Side-chain requirements of a nanobody designed against a Brevibacterium excisionase-family protein

The target is an excisionase-family protein from Brevibacterium that contains a DNA-binding domain, and the binder is a nanobody. All structures and binding outcomes described here come from computation rather than measurement.

Target sequence: MSDSPMRPRAYSTTDAAKYLGISRHTLEAWRVQGRGPAYRRLGTGHAARAMYLVEDLDSWIDSLETVGGGR

Starting nanobody sequence: QVQLVESGGGLVQAGGTLKLSCAASGSEVRIVKLAWYRQAPGKQRELVASILLFGSGSYADSVKGRFTISKDNAENTLYLRMNSLKPEDTAVYYCKAYRLSEDGLYDYWGQGTQVTVSS

Residues are numbered sequentially along each chain, not by an antibody scheme. In CDR1 of the starting nanobody, Arg30 lies against target Tyr19 and Gly21 and hydrogen-bonds to the Tyr19 backbone, Val32 contacts Leu20 and Ile61, and Lys33 forms a salt bridge with Asp62. In CDR2, Leu52 rests on target Asp58, Ile61 and Asp62, and Phe54 on Tyr19 and Val54. In CDR3, Leu100 meets target Leu20, Ile22, Trp30 and Trp60, Glu102 hydrogen-bonds to Thr26, and Tyr98, Leu105, Tyr106 and Asp107 line the target loop from Leu64 to Val67. Each design edits the nanobody and is compared with the baseline, the best design up to that point.

Design 1. Leu105→Trp, in CDR3, is predicted to impair binding severely. The leucine lies against target Leu64 and Thr66, while its backbone hydrogen-bonds to that of Val67. With tryptophan, no reliable complex is obtained. A large, rigid ring system may be hard to fit where the two backbones run so close together.

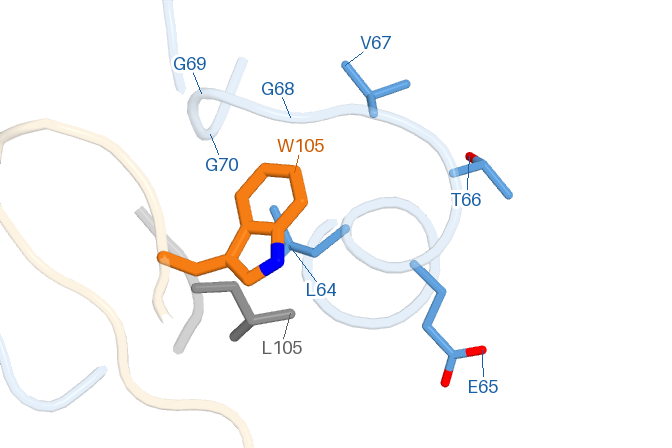
Leu105→Trp beside target Leu64 to Gly70, with the old side chain in gray, the new one in orange and target residues in blue. Here and below, any dashes link polar atoms that lie close in one sampled model; the text counts only contacts that most of the models share.

Design 2. The CDR2 edit Leu52→Glu is predicted to bind much worse. Leucine covers target Ile61 and the flanking Asp58 and Asp62, whereas the glutamate variant has no dependable placement. The likely cause is a negative charge brought up to two aspartates, together with the loss of nonpolar cover for Ile61.

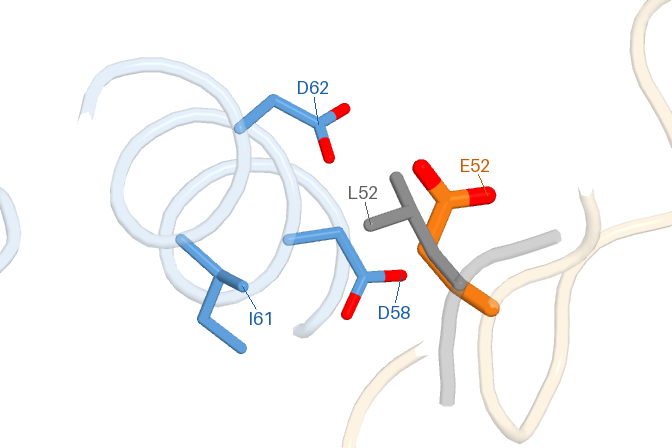
Leu52→Glu with target Asp58, Ile61 and Asp62.

Design 3. Val32→Glu, in CDR1, is computed to be highly unfavorable. Valine sits against target Leu20 and Ile61, and the position of the nanobody becomes uncertain once it is replaced. These hydrocarbon side chains offer a carboxylate nothing in exchange for the water it would shed, which plausibly accounts for the result.

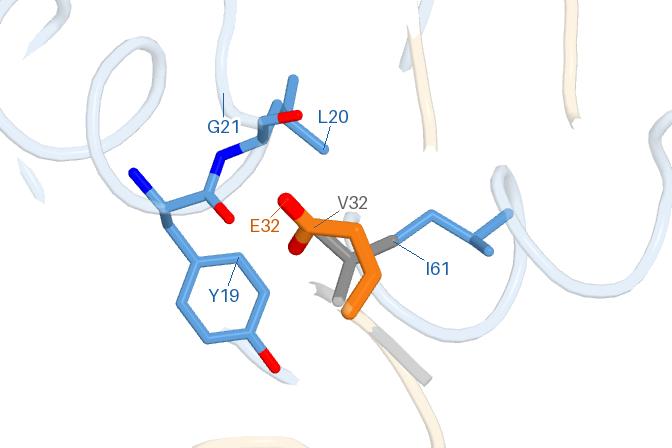
Val32→Glu near target Tyr19, Leu20, Gly21 and Ile61.

Design 4. With Phe54→Lys in CDR2, the nanobody is predicted to bind far worse. The phenyl ring contacts target Tyr19 and Val54, but the lysine model is too uncertain to show what takes its place. A long, charged side chain may be poorly accommodated beside these largely nonpolar neighbors.

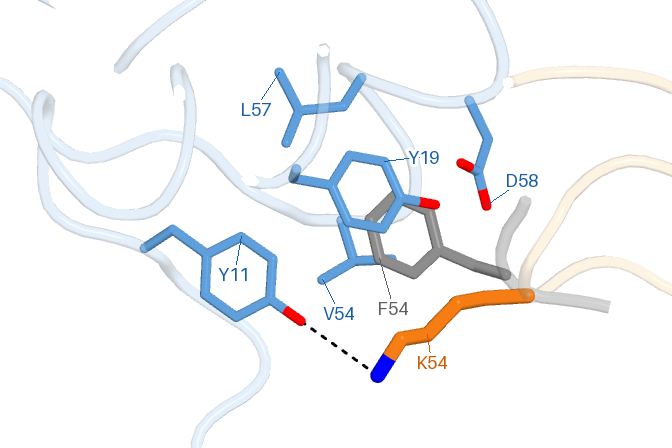
Phe54→Lys among target Tyr11, Tyr19, Val54, Leu57 and Asp58.

Design 5. Asp103→Ile, in CDR3, is predicted to impair binding. The aspartate only grazes target Val67, yet the isoleucine variant cannot be placed with confidence. So slight a contact does not explain the outcome. Aspartate often suits turns, and a branched hydrophobic residue might disturb the shape of the loop.

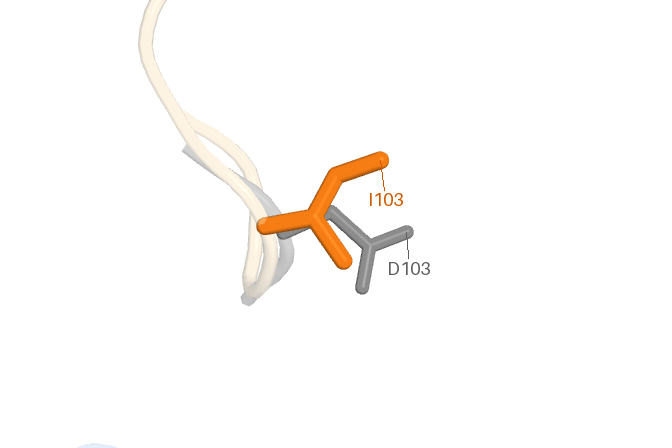
Asp103→Ile, with no target residue near enough to be drawn.

Design 6. Ser101→Asn, also in CDR3, leaves predicted binding essentially unchanged. Both side chains make only marginal contact with target Ile22 and Trp30, consistent with an exchange of small polar residues at the rim of the interface. The starting design remains the baseline.

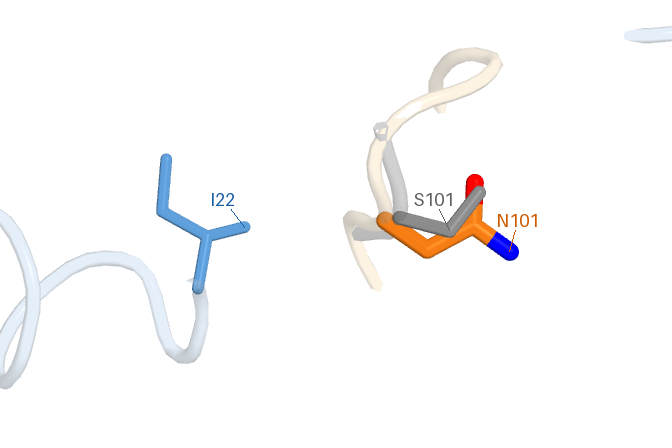
Ser101→Asn beside target Ile22.

Design 7. Leu52→Lys is predicted to bind worse. The lysine retains contact with target Asp58 and Ile61 and forms a salt bridge with Asp62, but nanobody Arg30 loses both its packing against Tyr19 and its hydrogen bond to that residue's backbone. A positive charge is tolerated better than the negative one of design 2, as the acidic surroundings would suggest. Even so, the salt bridge seems a poor trade for leucine's nonpolar surface, perhaps because nanobody Lys33 already pairs with Asp62.

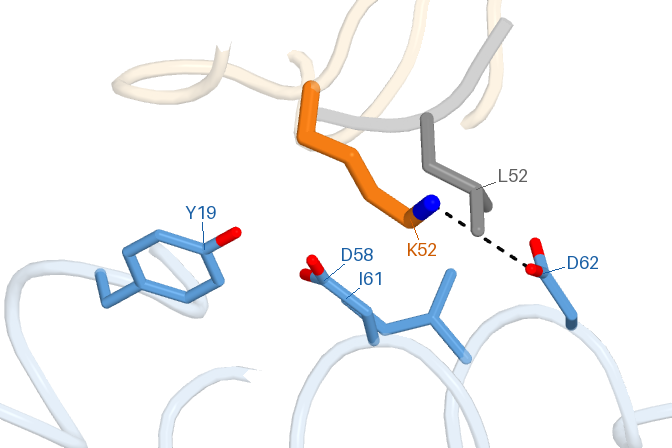
Lys in place of Leu52, with target Tyr19, Asp58, Ile61 and Asp62.

Design 8. The CDR1 edit Lys33→Tyr is predicted to impair binding greatly. It removes the salt bridge to target Asp62, and no trustworthy binding arrangement emerges. Tyrosine is neutral and bulkier, so the lost charge pair is a likely cause, although crowding could contribute.

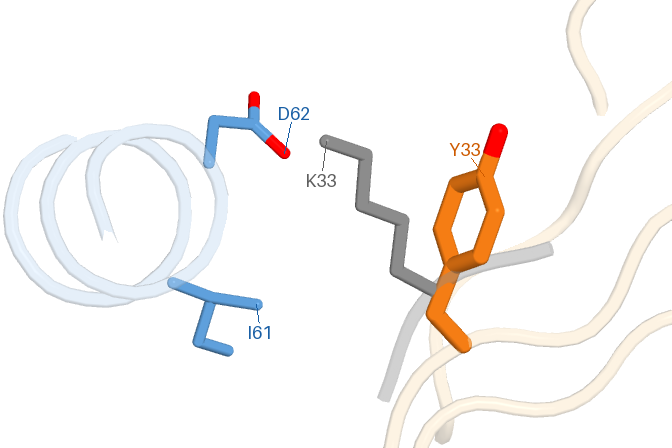
Lys33→Tyr next to target Ile61 and Asp62.

Design 9. Tyr98→Val, in CDR3, is computed to be strongly unfavorable. The tyrosine lies against target Thr66, while the valine variant gives no well-defined complex. Valine is probably too short to reach the target loop, and it may also give CDR3 itself less support.

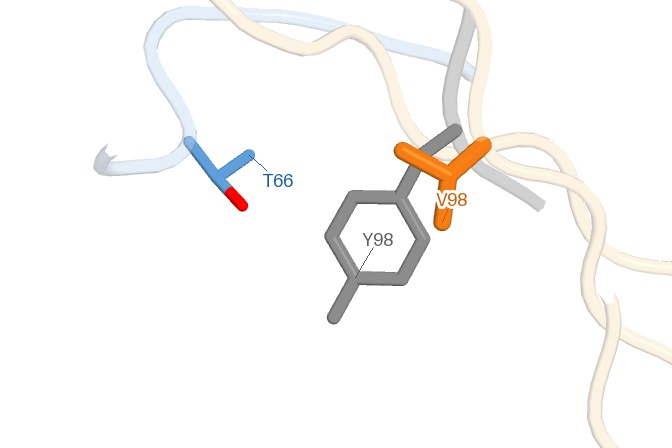
Tyr98→Val with target Thr66.

Design 10. Leu105→Arg is predicted to bind worse. Arginine keeps the contact with target Leu64 and the backbone pairing with Val67, and it adds hydrogen bonds to Thr66 and to the backbone of Ile61, Asp62 and Leu64. Nanobody Asp107, Tyr108 and Trp109 also gain interactions with target Thr66, Gly69 and Gly70, respectively. Against this, nanobody Arg30 lets go of target Tyr19, and Leu52 of Ile61. The flexible arginine appears to fit more readily than tryptophan, but its new polar bonds evidently do not repay the contacts lost over the helices.

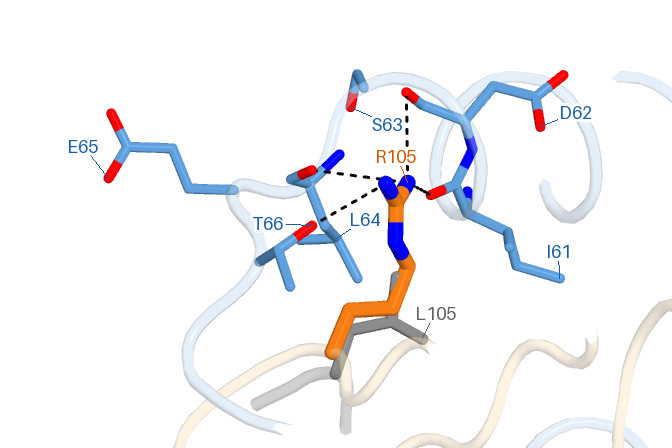
Leu105→Arg alongside target Ile61 to Thr66.

Design 11. Ser101→His is predicted to improve binding. Like serine and asparagine, histidine merely brushes target Ile22 and Trp30, so the contacts do not account for the gain. An effect on the conformation of CDR3 is possible but not shown. His101 is carried forward in the new baseline.

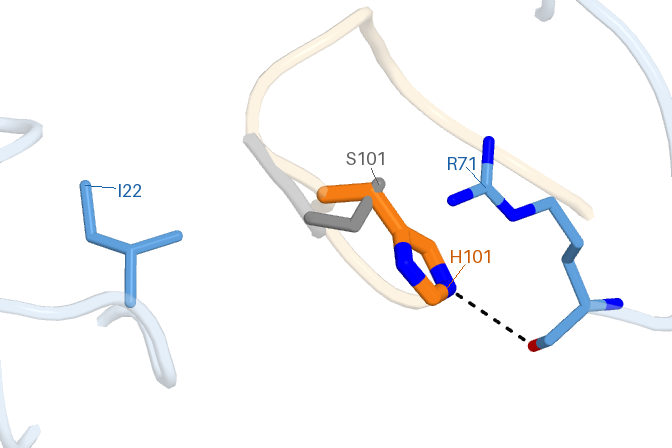
Ser101→His with target Ile22 and Arg71.

Design 12. Val32→Ile is computed to be unfavorable. Isoleucine still meets target Leu20 and Ile61, but CDR2 loses contacts that it makes in the current baseline: Leu53 with target Tyr19, and Phe54 with Tyr11 and Val54. The added carbon may wedge the neighboring loop away. Taken with design 3, this suggests a site that is selective for size as well as nonpolar character.

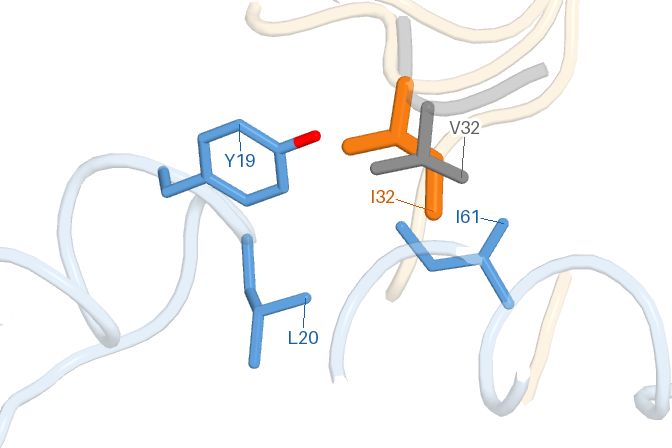
Val32→Ile against target Tyr19, Leu20 and Ile61.

Design 13. Shortening a CDR1 side chain through Arg30→Asn is predicted to impair binding. In this baseline, the arginine extends across target Tyr19, Leu20 and Gly21 and hydrogen-bonds to the backbone of Lys18. Asparagine keeps only the Gly21 contact. It can also donate hydrogen bonds, but apparently lacks the reach to engage the end of this helix.

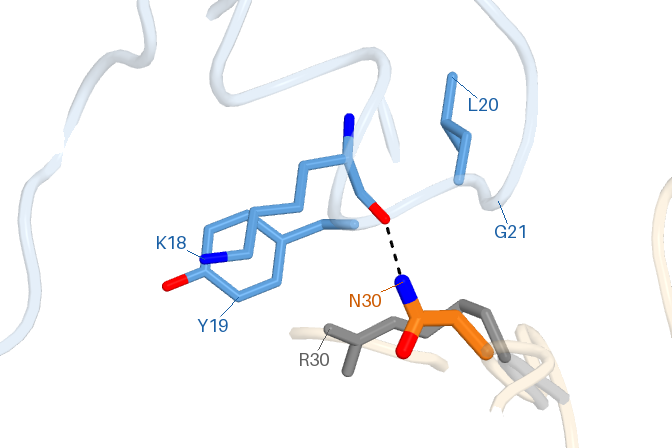
Arg30→Asn beside target Lys18, Tyr19, Leu20 and Gly21.

Design 14. The Leu105→Tyr variant is predicted to bind much worse. Leucine's contacts with target Leu64 and Thr66, and its backbone bond to Val67, give way to a model with no settled orientation. Both aromatic replacements thus fare worse than arginine, which supports the inference that this site has little room for a rigid ring.

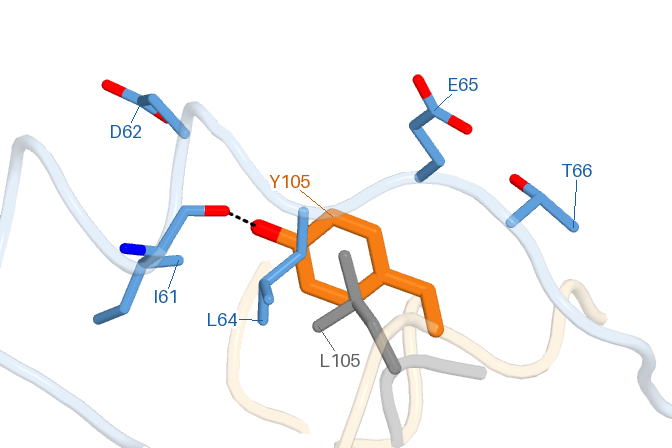
Leu105→Tyr near target Ile61, Asp62, Leu64, Glu65 and Thr66.

Design 15. Leu100→Ile, in CDR3, is predicted to impair binding sharply. Isoleucine retains target Leu20, Ile22 and Trp60, but loses Trp30 and touches Leu64 instead. Elsewhere, nanobody Arg30, Phe54 and Tyr98 lose their contacts with target Tyr19, Tyr11 and Thr66, respectively. Leucine and isoleucine are isomers, so shape is the probable cause: branching nearer the backbone may change how the side chain seats in this hydrophobic cluster and shift all three CDRs.

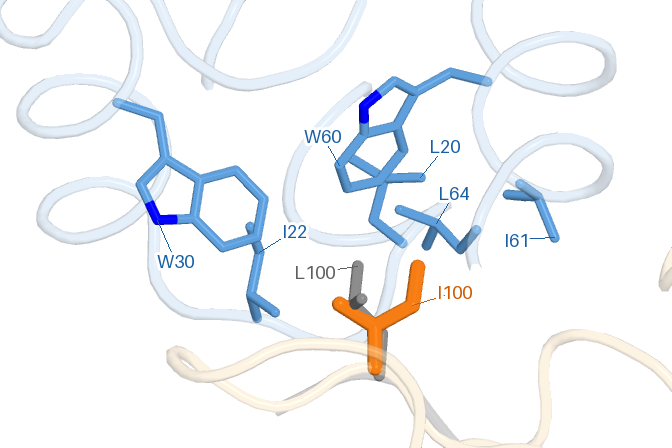
Leu100→Ile among target Leu20, Ile22, Trp30, Trp60, Ile61 and Leu64.

Design 16. Leu52→Phe is computed to be favorable. The ring contacts the same target residues as leucine, namely Asp58, Ile61 and Asp62, and may cover this helix face more fully without introducing a charge, unlike glutamate or lysine. The gain comes even though nanobody Arg30 no longer rests on target Tyr19 and Asp107 loses the backbone hydrogen bonds to Gly68 and Gly70 that it has in the baseline. Phe52 joins His101 in the new baseline.

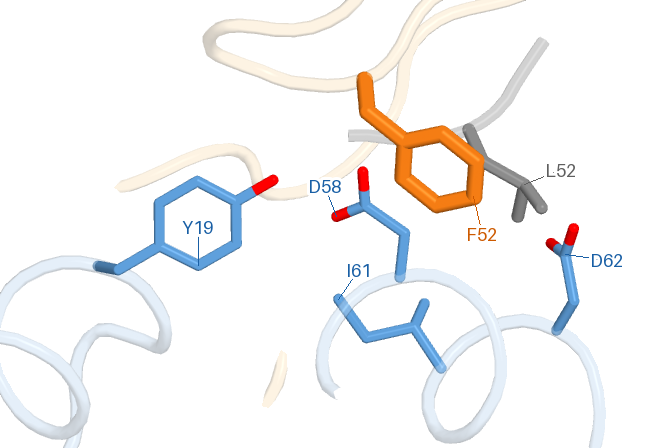
Leu52→Phe with target Tyr19, Asp58, Ile61 and Asp62.

Design 17. With Gly104→Pro in CDR3, the nanobody is predicted to bind far worse. Glycine has only glancing contact with target Val67, and the proline model is too unreliable to interpret. Proline forbids many backbone conformations open to glycine, so it may distort the loop just before Leu105, whose backbone pairs with the target.

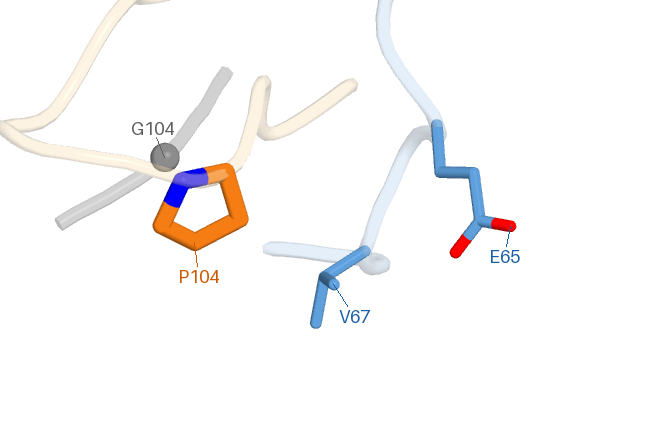
Gly104→Pro near target Glu65 and Val67.

Design 18. Phe54→Ser is predicted to improve binding. In this baseline, the phenyl ring contacts only target Tyr19. Serine preserves that contact, hydrogen-bonds to Tyr19 through its own backbone and forms a further hydrogen bond with Asp58, although nanobody Arg30 loses a bond to the Tyr19 backbone. A small polar residue seems able to approach closely in a way that the long, charged lysine may not, though lysine was tested before Phe52 and His101 were present. Ser54 is retained.

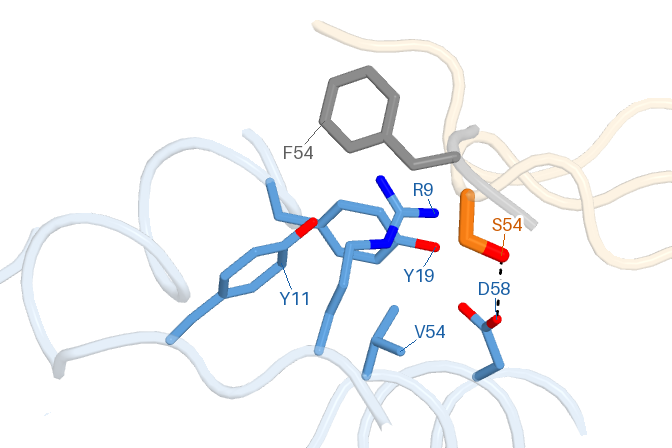
Phe54→Ser with target Arg9, Tyr11, Tyr19, Val54 and Asp58.

The best design overall is design 18, which carries Leu52→Phe/Phe54→Ser/Ser101→His. It is predicted to bind far better than the starting nanobody, and its interface is modelled with confidence.

Final nanobody sequence: QVQLVESGGGLVQAGGTLKLSCAASGSEVRIVKLAWYRQAPGKQRELVASIFLSGSGSYADSVKGRFTISKDNAENTLYLRMNSLKPEDTAVYYCKAYRLHEDGLYDYWGQGTQVTVSS

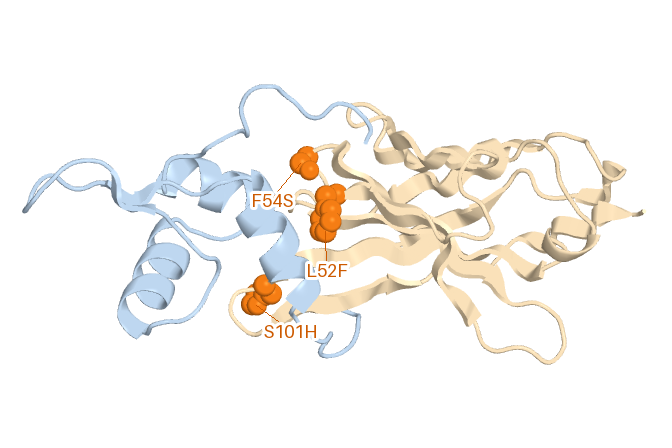
The whole final complex, with the target in pale blue, the nanobody in pale orange and the side chains that differ from the start as orange spheres.

The predictions favor a binder that fits the target's hydrophobic surface closely. Nanobody position 100 prefers leucine against target Leu20, Ile22, Trp30 and Trp60, and position 32 prefers the compact valine against Leu20 and Ile61. At both, even isoleucine is computed to be unfavorable. Position 52 does best with an uncharged aromatic ring over target Ile61 and its flanking aspartates. Along the target loop, the predictions favor tyrosine at 98 against Thr66, and leucine at 105 with its backbone paired to Val67.

Around this core, the favored polar residues are Lys33 for the salt bridge to target Asp62, the long Arg30 for the backbone of Lys18, and, alongside Phe52, the small Ser54 for Tyr19 and Asp58. Histidine is preferred at 101 for reasons the contacts leave open, and Asp103 and Gly104 are best kept, probably for the shape of CDR3. The predictions argue against glutamate at 32, either charge at 52, lysine at 54, aromatic rings at 105 and proline at 104, and against adding hydrogen bonds or salt bridges at the expense of nonpolar packing over the helices.